# Nanobody recognition of Speckle-type POZ protein B

A phenylalanine on one helix of Speckle-type POZ protein B, from Araneidae, marks a site where hydrophobic side chains lie close to aspartates and an acidic strand. The binder examined here is a nanobody (VHH) directed at that surface. Every statement about binding rests on the scoring of interfaces in predicted structures, so both structures and outcomes are computed rather than measured.

Target sequence: MYTDDVEDLDWERAKCLYFTADKYEILSLKQTCADFLKDNVDISNCCDILLLADTHQDKDLKKKAQGFIVDQSQEVFVSDVWKSFMVDHVQLAAEVMYLKCVNQ

Starting nanobody: QVQLQESGGGLVQAGGSLRLSCAASGNISSILLMGWYRQAPGKEREFVASISIDGVTIYADSVKGRFTISRDNAKNTVYLQMNSLKPEDTAVYYCAVIVVIRGRGTRLRQYWGQGTQVTVSS

Backbone model:
Amino acid sequence: MYTDDVEDLDWERAKCLYFTADKYEILSLKQTCADFLKDNVDISNCCDILLLADTHQDKDLKKKAQGFIVDQSQEVFVSDVWKSFMVDHVQLAAEVMYLKCVNQ
Amino acid sequence: QVQLQESGGGLVQAGGSLRLSCAASGNISSILLMGWYRQAPGKEREFVASISIDGVTIYADSVKGRFTISRDNAKNTVYLQMNSLKPEDTAVYYCAVIVVIRGRGTRLRQYWGQGTQVTVSS
Repeated sequence: MYTDDVEDLDWERAKCLYFTADKYEILSLKQTCADFLKDNVDISNCCDILLLADTHQDKDLKKKAQGFIVDQSQEVFVSDVWKSFMVDHVQLAAEVMYLKCVNQ
Repeated sequence: QVQLQESGGGLVQAGGSLRLSCAASGNISSILLMGWYRQAPGKEREFVASISIDGVTIYADSVKGRFTISRDNAKNTVYLQMNSLKPEDTAVYYCAVIVVIRGRGTRLRQYWGQGTQVTVSS
């Protein structure tokens, strides 16, 4: 059995590591994971990252996720990910839609 | 660009002790987390213990109280002191580190050692 010596972490594993770092108060690791998540926001993960940032009161990560959604709203707002987000997290979704209205 | 070298495995009687070491070399200034995983025959690799650059330790429930992780930042070496060993601890033990790479975006990369065999006999 061969094991890879090197692997890049995807955003889902970085999210789990962010959660662990916050739980155990490992601030340097949390910030580094946040930097990774900021650089890897996309249409498929933006709502999860917004929710993660809001739950952990990470203002910089939240601002990045909100900005991505506003900038890509034409694609995000028609996606299944966004439709589910509006059902499950209506207040966060409303905040983003407000930001789009005032930043146009 | 990080290389890991494990040592300290071997054969030991149940109730005995072993100390694993893993030395990191290469571009080591960005190692955020060092740790140990293990894989028994026919099983998936499982987490054992980790230690952050800030010294915070995390242990799997199955090893709490018996295993102690520590690190020497000057040598970039992580240790796993394994006490009260049980046959269930028999596995290949892998060192792993998480490295941040900064450039045109932040990336997280995990490096693995080659593994060292630990065998605990009855």

Residues are numbered sequentially along each chain, not by an antibody scheme. In the starting model, CDR1 and CDR2 meet the target between Tyr24 and Thr32, while CDR3 crosses the helix bearing Phe36 and pairs with the strand running from Asp5 to Asp8. Each round mutates the current lead, initially the starting nanobody, and is judged against it.

## The CDR3 loop and its neighbours

Round 1 combines Gly105→Tyr and Tyr111→Phe in CDR3, and predicted affinity is far lower. In the current lead, Gly105 grazes the target's Asp39 and Tyr111 rests against its Val6. The variant cannot be placed reliably, so contacts cannot show whether the added ring or the lost hydroxyl matters more.

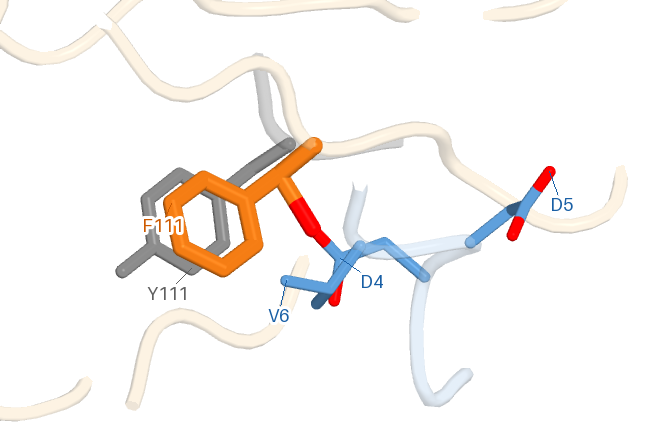
Tyr111→Phe is shown with the old side chain in gray, the new one in orange, and target residues Asp4, Asp5 and Val6 in blue. Each close-up shows one of several predicted models, with close polar atoms joined by dashes; the description keeps to bonds found in a majority of the models.

In round 2, Leu33→Lys in CDR1 with Ile58→Val in CDR2 is predicted to diminish binding. Leu33 lightly contacts the target's Leu17 and Leu29, and Ile58 lies against its Tyr24. A charge near leucines and a shorter side chain near the ring could each be costly, but the variant's position is uncertain.

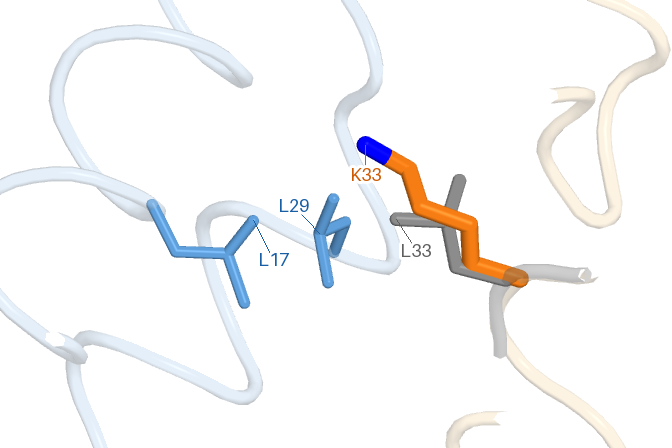
Leu33→Lys is overlaid on the earlier pose, beside target residues Leu17 and Leu29.

Round 3 pairs Leu33→Phe with Gly105→Ala and ranks far lower. Both mutations enlarge residues that only skim the target, and no dependable model of the complex emerges. One possible reading is that light contact at position 33 does not mean spare room, though the alanine may also contribute.

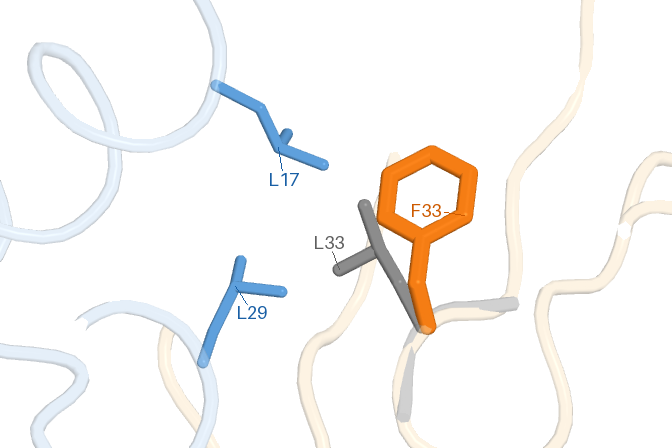
Leu33→Phe is superimposed on the earlier pose, with the target's Leu17 and Leu29.

Round 4 introduces Leu108→Ile and Gln110→Phe in CDR3, which are predicted to diminish binding sharply. Leu108 nestles among the target's Leu9, Cys33 and Phe36, while Gln110 hydrogen-bonds to its Arg13. Their backbones also bond to those of target Leu9 and Glu7, respectively. The new contacts are unresolved, but isoleucine branches closer to the backbone and phenylalanine lacks the amide, so either could spoil the fit.

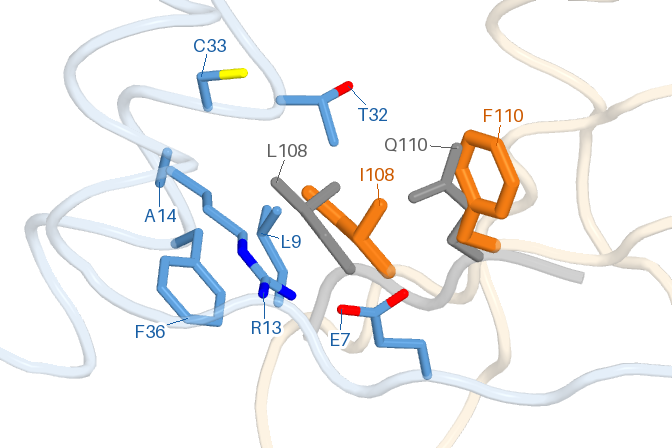
Leu108→Ile and Gln110→Phe appear among target residues including Glu7, Leu9, Arg13, Cys33 and Phe36.

With Ile58→Thr and Gly105→Arg, round 5 ranks higher and becomes the current lead. Thr58 keeps the contact with the target's Tyr24. Arg105 lies along the target's Asp39 and hydrogen-bonds to its backbone, where glycine made only passing contact. That added reach plausibly explains the gain, although the two mutations are not separated.

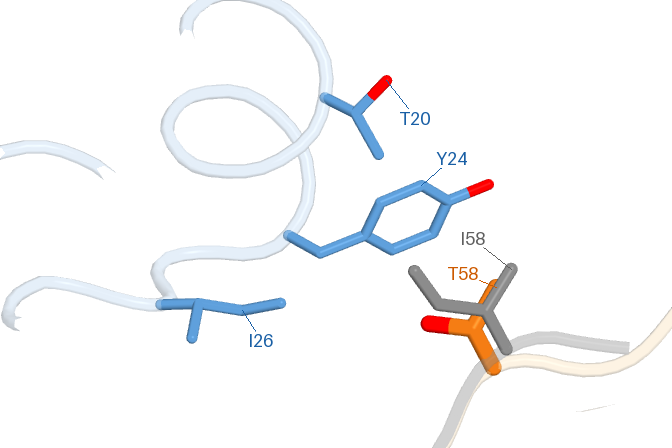
Ile58→Thr is drawn with the target's Thr20, Tyr24 and Ile26.

## The acidic strand and the helix aspartates

Round 6 tests Arg109→Pro and Gln110→Leu, and predicted affinity is much lower. The binder's Arg109 normally covers the target's Val6 and forms a salt bridge with its Asp8. Proline removes that charge and constrains the backbone, while leucine cannot reproduce a side-chain hydrogen bond to target Arg13. These are inferred costs, since the variant has no trustworthy placement.

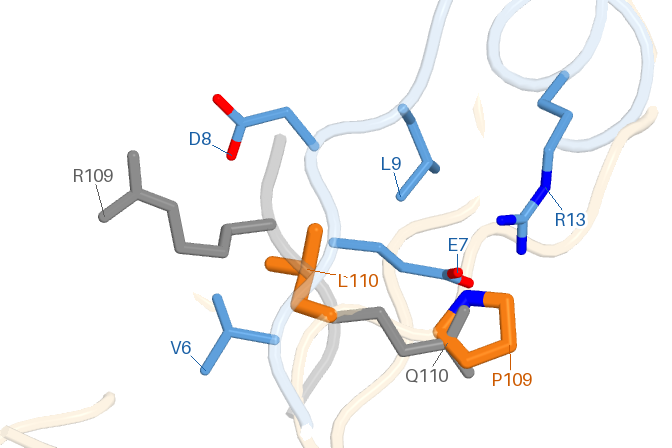
Arg109→Pro and Gln110→Leu are laid onto the earlier pose, alongside target Val6, Glu7, Asp8, Leu9 and Arg13.

Arg102→Tyr and Thr106→Gln, both in CDR3, leave round 7 ranked far lower. Arg102 forms a salt bridge with the target's Asp35, and Thr106 fits against its Asp35 and Phe36 while hydrogen-bonding to Asp39. The variant's arrangement is uncertain, but losing the charge or lengthening the compact threonine could loosen this hold on the helix.

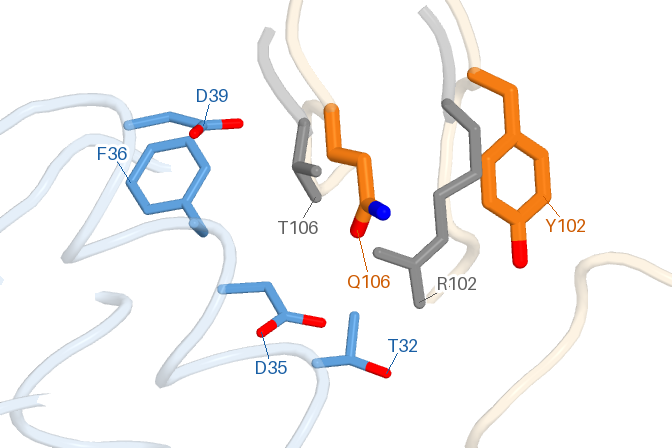
Arg102→Tyr and Thr106→Gln are shown with target residues Thr32, Asp35, Phe36 and Asp39.

Round 8 combines the reversion Thr58→Ile with Tyr111→Ile and is predicted to boost binding, so both are carried forward. Position 58 stays against the target's Tyr24. Ile111 retains the tyrosine's contact with target Val6 and also reaches Thr3. Better nonpolar packing at either position could account for the result.

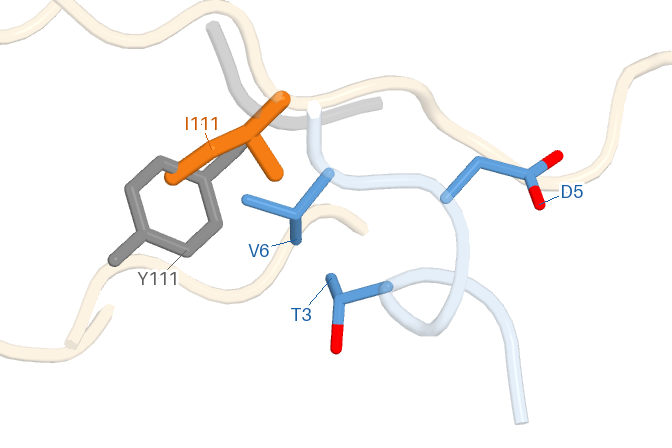
Tyr111→Ile appears beside the target's Thr3, Asp5 and Val6.

In round 9, the CDR3 mutations Val99→Thr and Arg107→Lys give higher predicted affinity, and both join the current lead. Neither residue at position 99 contacts the target consistently. Arg107 has a salt bridge to the target's Asp8, whereas Lys107 merely brushes its Phe36. The contacts do not explain this gain.

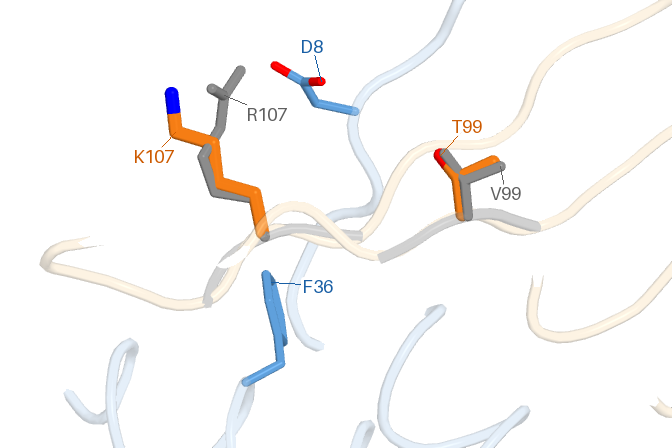
Val99→Thr and Arg107→Lys are drawn with target residues Asp8 and Phe36.

Round 10 couples Arg102→Tyr with Thr106→Arg and ranks much lower. Tyr102 gives up the salt bridge to target Asp35, along with the hydrogen bond to Thr32 that Arg102 makes in the current lead. Arg106 forms its own bridge to Asp35 but loses the threonine's contacts with Phe36 and Asp39, and the binder's Arg105 no longer rests on Asp39. A replacement salt bridge apparently cannot make up for the wider network.

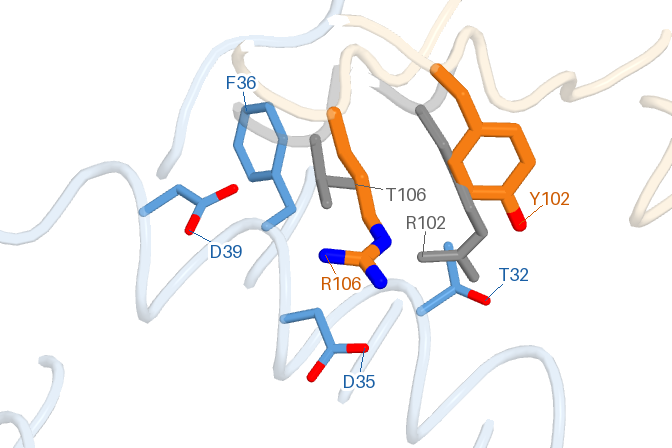
Arg102→Tyr and Thr106→Arg are seen with the target's Thr32, Asp35, Phe36 and Asp39.

## The hydrophobic patch and its rim

For round 11, Leu108→Met and Arg109→Pro are predicted to diminish binding greatly. Methionine puts a flexible, unbranched chain where leucine fits among target Leu9, Cys33 and Phe36, and proline again removes the charge facing Asp8. The complex cannot be modelled with confidence. Proline is shared with round 6, so the loss says little about methionine alone.

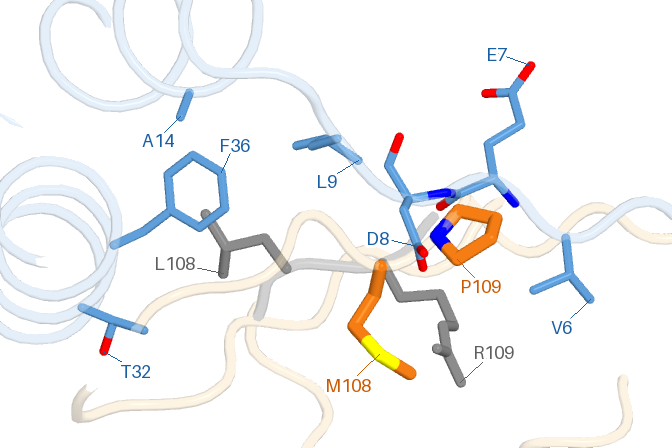
Leu108→Met and Arg109→Pro are overlaid on the earlier pose, with target residues including Val6, Asp8, Leu9 and Phe36.

Round 12 makes Leu33→Phe and Thr106→Ser, and predicted affinity is far lower. Phenylalanine adds bulk near the target's Leu17 and Leu29, while serine removes a methyl group from the residue lying against its Asp35 and Phe36. As in round 3, the variant finds no reliable position, which casts suspicion on Phe33 without isolating it.

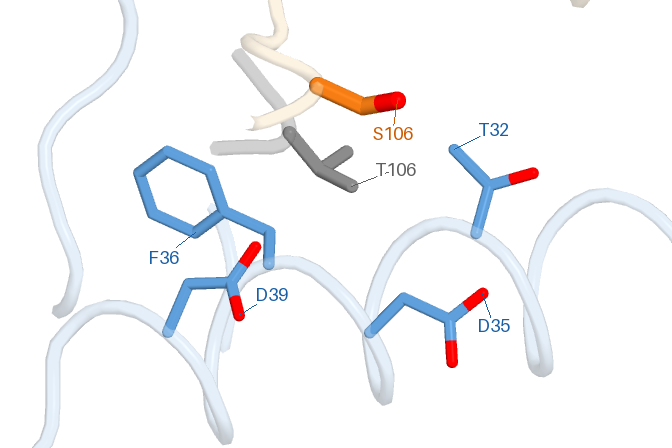
Thr106→Ser is shown beside target Thr32, Asp35, Phe36 and Asp39.

In round 13, Leu32→Met in CDR1 and Arg105→Gln leave predicted affinity essentially unchanged, and the current lead stays. Leu32 contacts the target's Leu29 and Thr32, whereas Met32 contacts Ser28 and Leu29. Gln105 preserves both the packing against target Asp39 and the hydrogen bond to its backbone. This suggests that reach and hydrogen bonding matter more than charge at position 105.

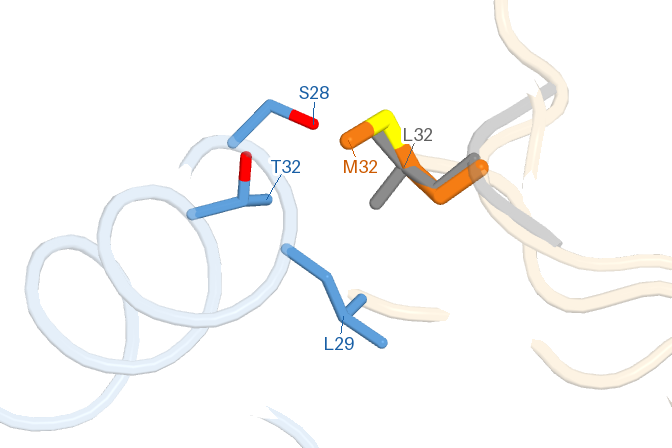
Leu32→Met appears with the target's Ser28, Leu29 and Thr32.

## Side chains along the helix and strand

Thr106→Ser returns with Gln110→Arg in round 14, and the variant ranks lower. Ser106 only skims the target's Phe36 and Asp39, without the threonine's hydrogen bonds. Arg110 keeps the backbone pairing with target Glu7 but loses the bond to Arg13, whose like charge may repel it. Elsewhere, the binder's Arg102 loses its bridge to Asp35 and its Ile98 parts from Leu9, so the disturbance seems to spread along the loop.

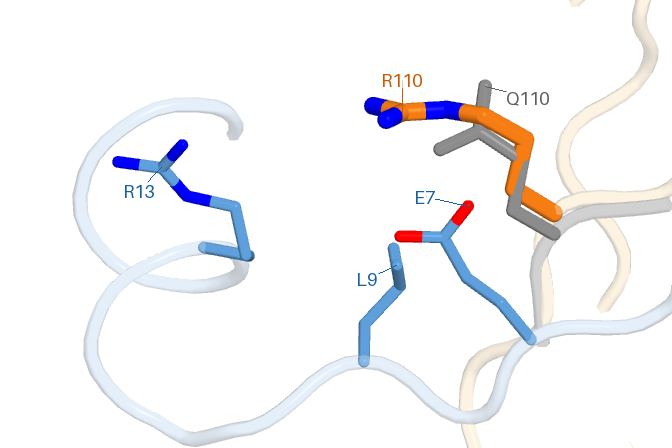
Gln110→Arg is drawn beside target residues Glu7, Leu9 and Arg13.

Round 15, with Arg102→His and Arg109→Asn, is predicted to diminish binding. His102 makes no lasting contact where arginine engages the target's Thr32 and Asp35. Asn109 still lies against target Val6 but lacks the bridge to Asp8. The binder's Ile98 again leaves Leu9, while its Leu4 gains a backbone hydrogen bond to target Asp4. The lost charge pairing probably outweighs that addition.

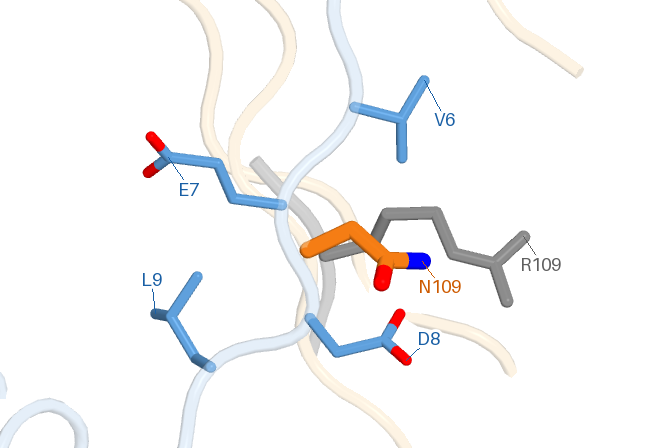
Arg109→Asn is shown along the target's Val6, Glu7, Asp8 and Leu9.

In round 16, Leu108→Val and Arg109→Gly give much lower predicted affinity. Valine has less reach toward the target's Leu9, Cys33 and Phe36, and glycine has no side chain to offer Val6 or Asp8. Glycine may also slacken the paired backbone, although the modelled complex is too uncertain to confirm either effect.

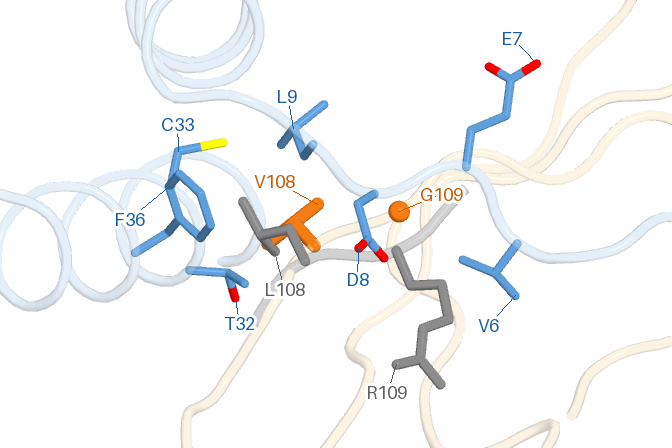
Leu108→Val and Arg109→Gly appear with target residues including Val6, Asp8, Leu9, Cys33 and Phe36.

## The target's Tyr24 and Asp39

Round 17 joins Ile58→Leu to Arg105→Gly and ranks lower. Leu58 still meets the target's Tyr24, but Gly105 only grazes Asp39 and lacks the arginine's hydrogen bond. The binder's Asp54 gains a hydrogen bond to target Ser28, while its Ile98 loses contact with Leu9. Together with rounds 5 and 13, this supports the inference that a long polar side chain helps at position 105.

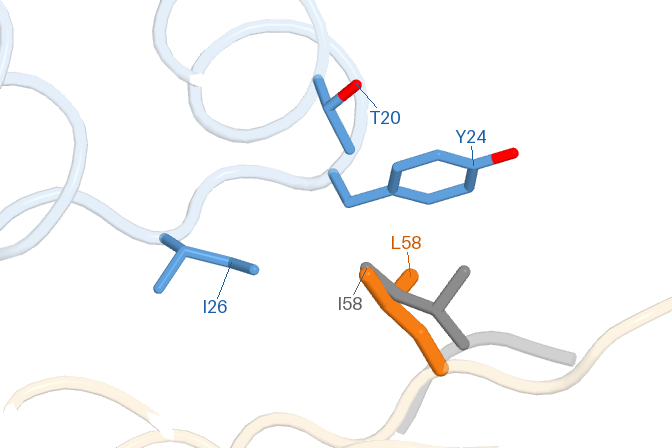
Ile58→Leu is seen beside target Thr20, Tyr24 and Ile26.

## The interface as a whole

The best design overall is the one from round 9. It carries Val99→Thr, Gly105→Arg, Arg107→Lys and Tyr111→Ile, with position 58 back at its original isoleucine. It ranks far higher than the starting nanobody, and its interface is predicted with confidence.

Final nanobody: QVQLQESGGGLVQAGGSLRLSCAASGNISSILLMGWYRQAPGKEREFVASISIDGVTIYADSVKGRFTISRDNAKNTVYLQMNSLKPEDTAVYYCAVITVIRGRRTKLRQIWGQGTQVTVSS

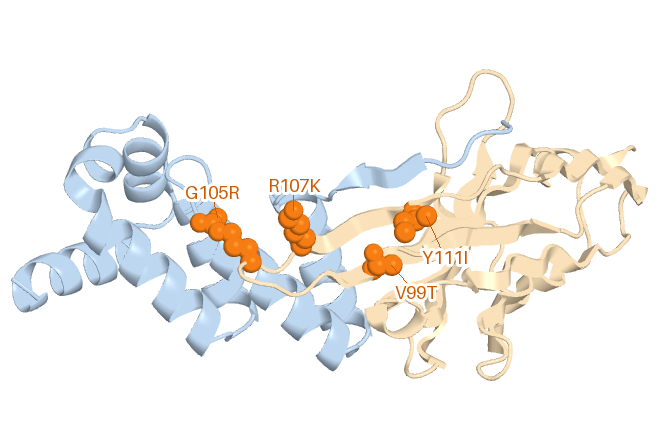
The whole final complex shows the target in pale blue and the binder in pale orange, with side chains that differ from the start as orange spheres.

The predictions favor a binder whose CDR3 holds the strand and the helix together, although paired mutations make each single-position preference an inference. Along the strand, binder Leu108, Gln110 and framework Trp112 pair their backbones with target Leu9, Glu7 and Asp5. The favored side chains are leucine at 108 for the patch around Phe36, arginine at 109 for Val6 and Asp8, a neutral amide at 110 for Arg13, and isoleucine at 111 against Val6.

On the helix, the models favor arginine at 102 for the target's Asp35, compact threonine at 106 against Phe36 and Asp39, and a long hydrogen-bond donor, arginine or glutamine, at 105. Nonpolar residues at binder positions 32, 56, 58, 98 and 100 supply the surrounding packing, with some apparent latitude at 32 and 58. Thr99 and Lys107 are favored as a pair, for no reason evident in the contacts.

The predictions argue against proline or glycine at 109, lysine or phenylalanine at 33, reshaping Leu108, and replacing Thr106 or Gln110. They also disfavor giving up the salt bridges of Arg102 and Arg109, even when a new contact appears elsewhere.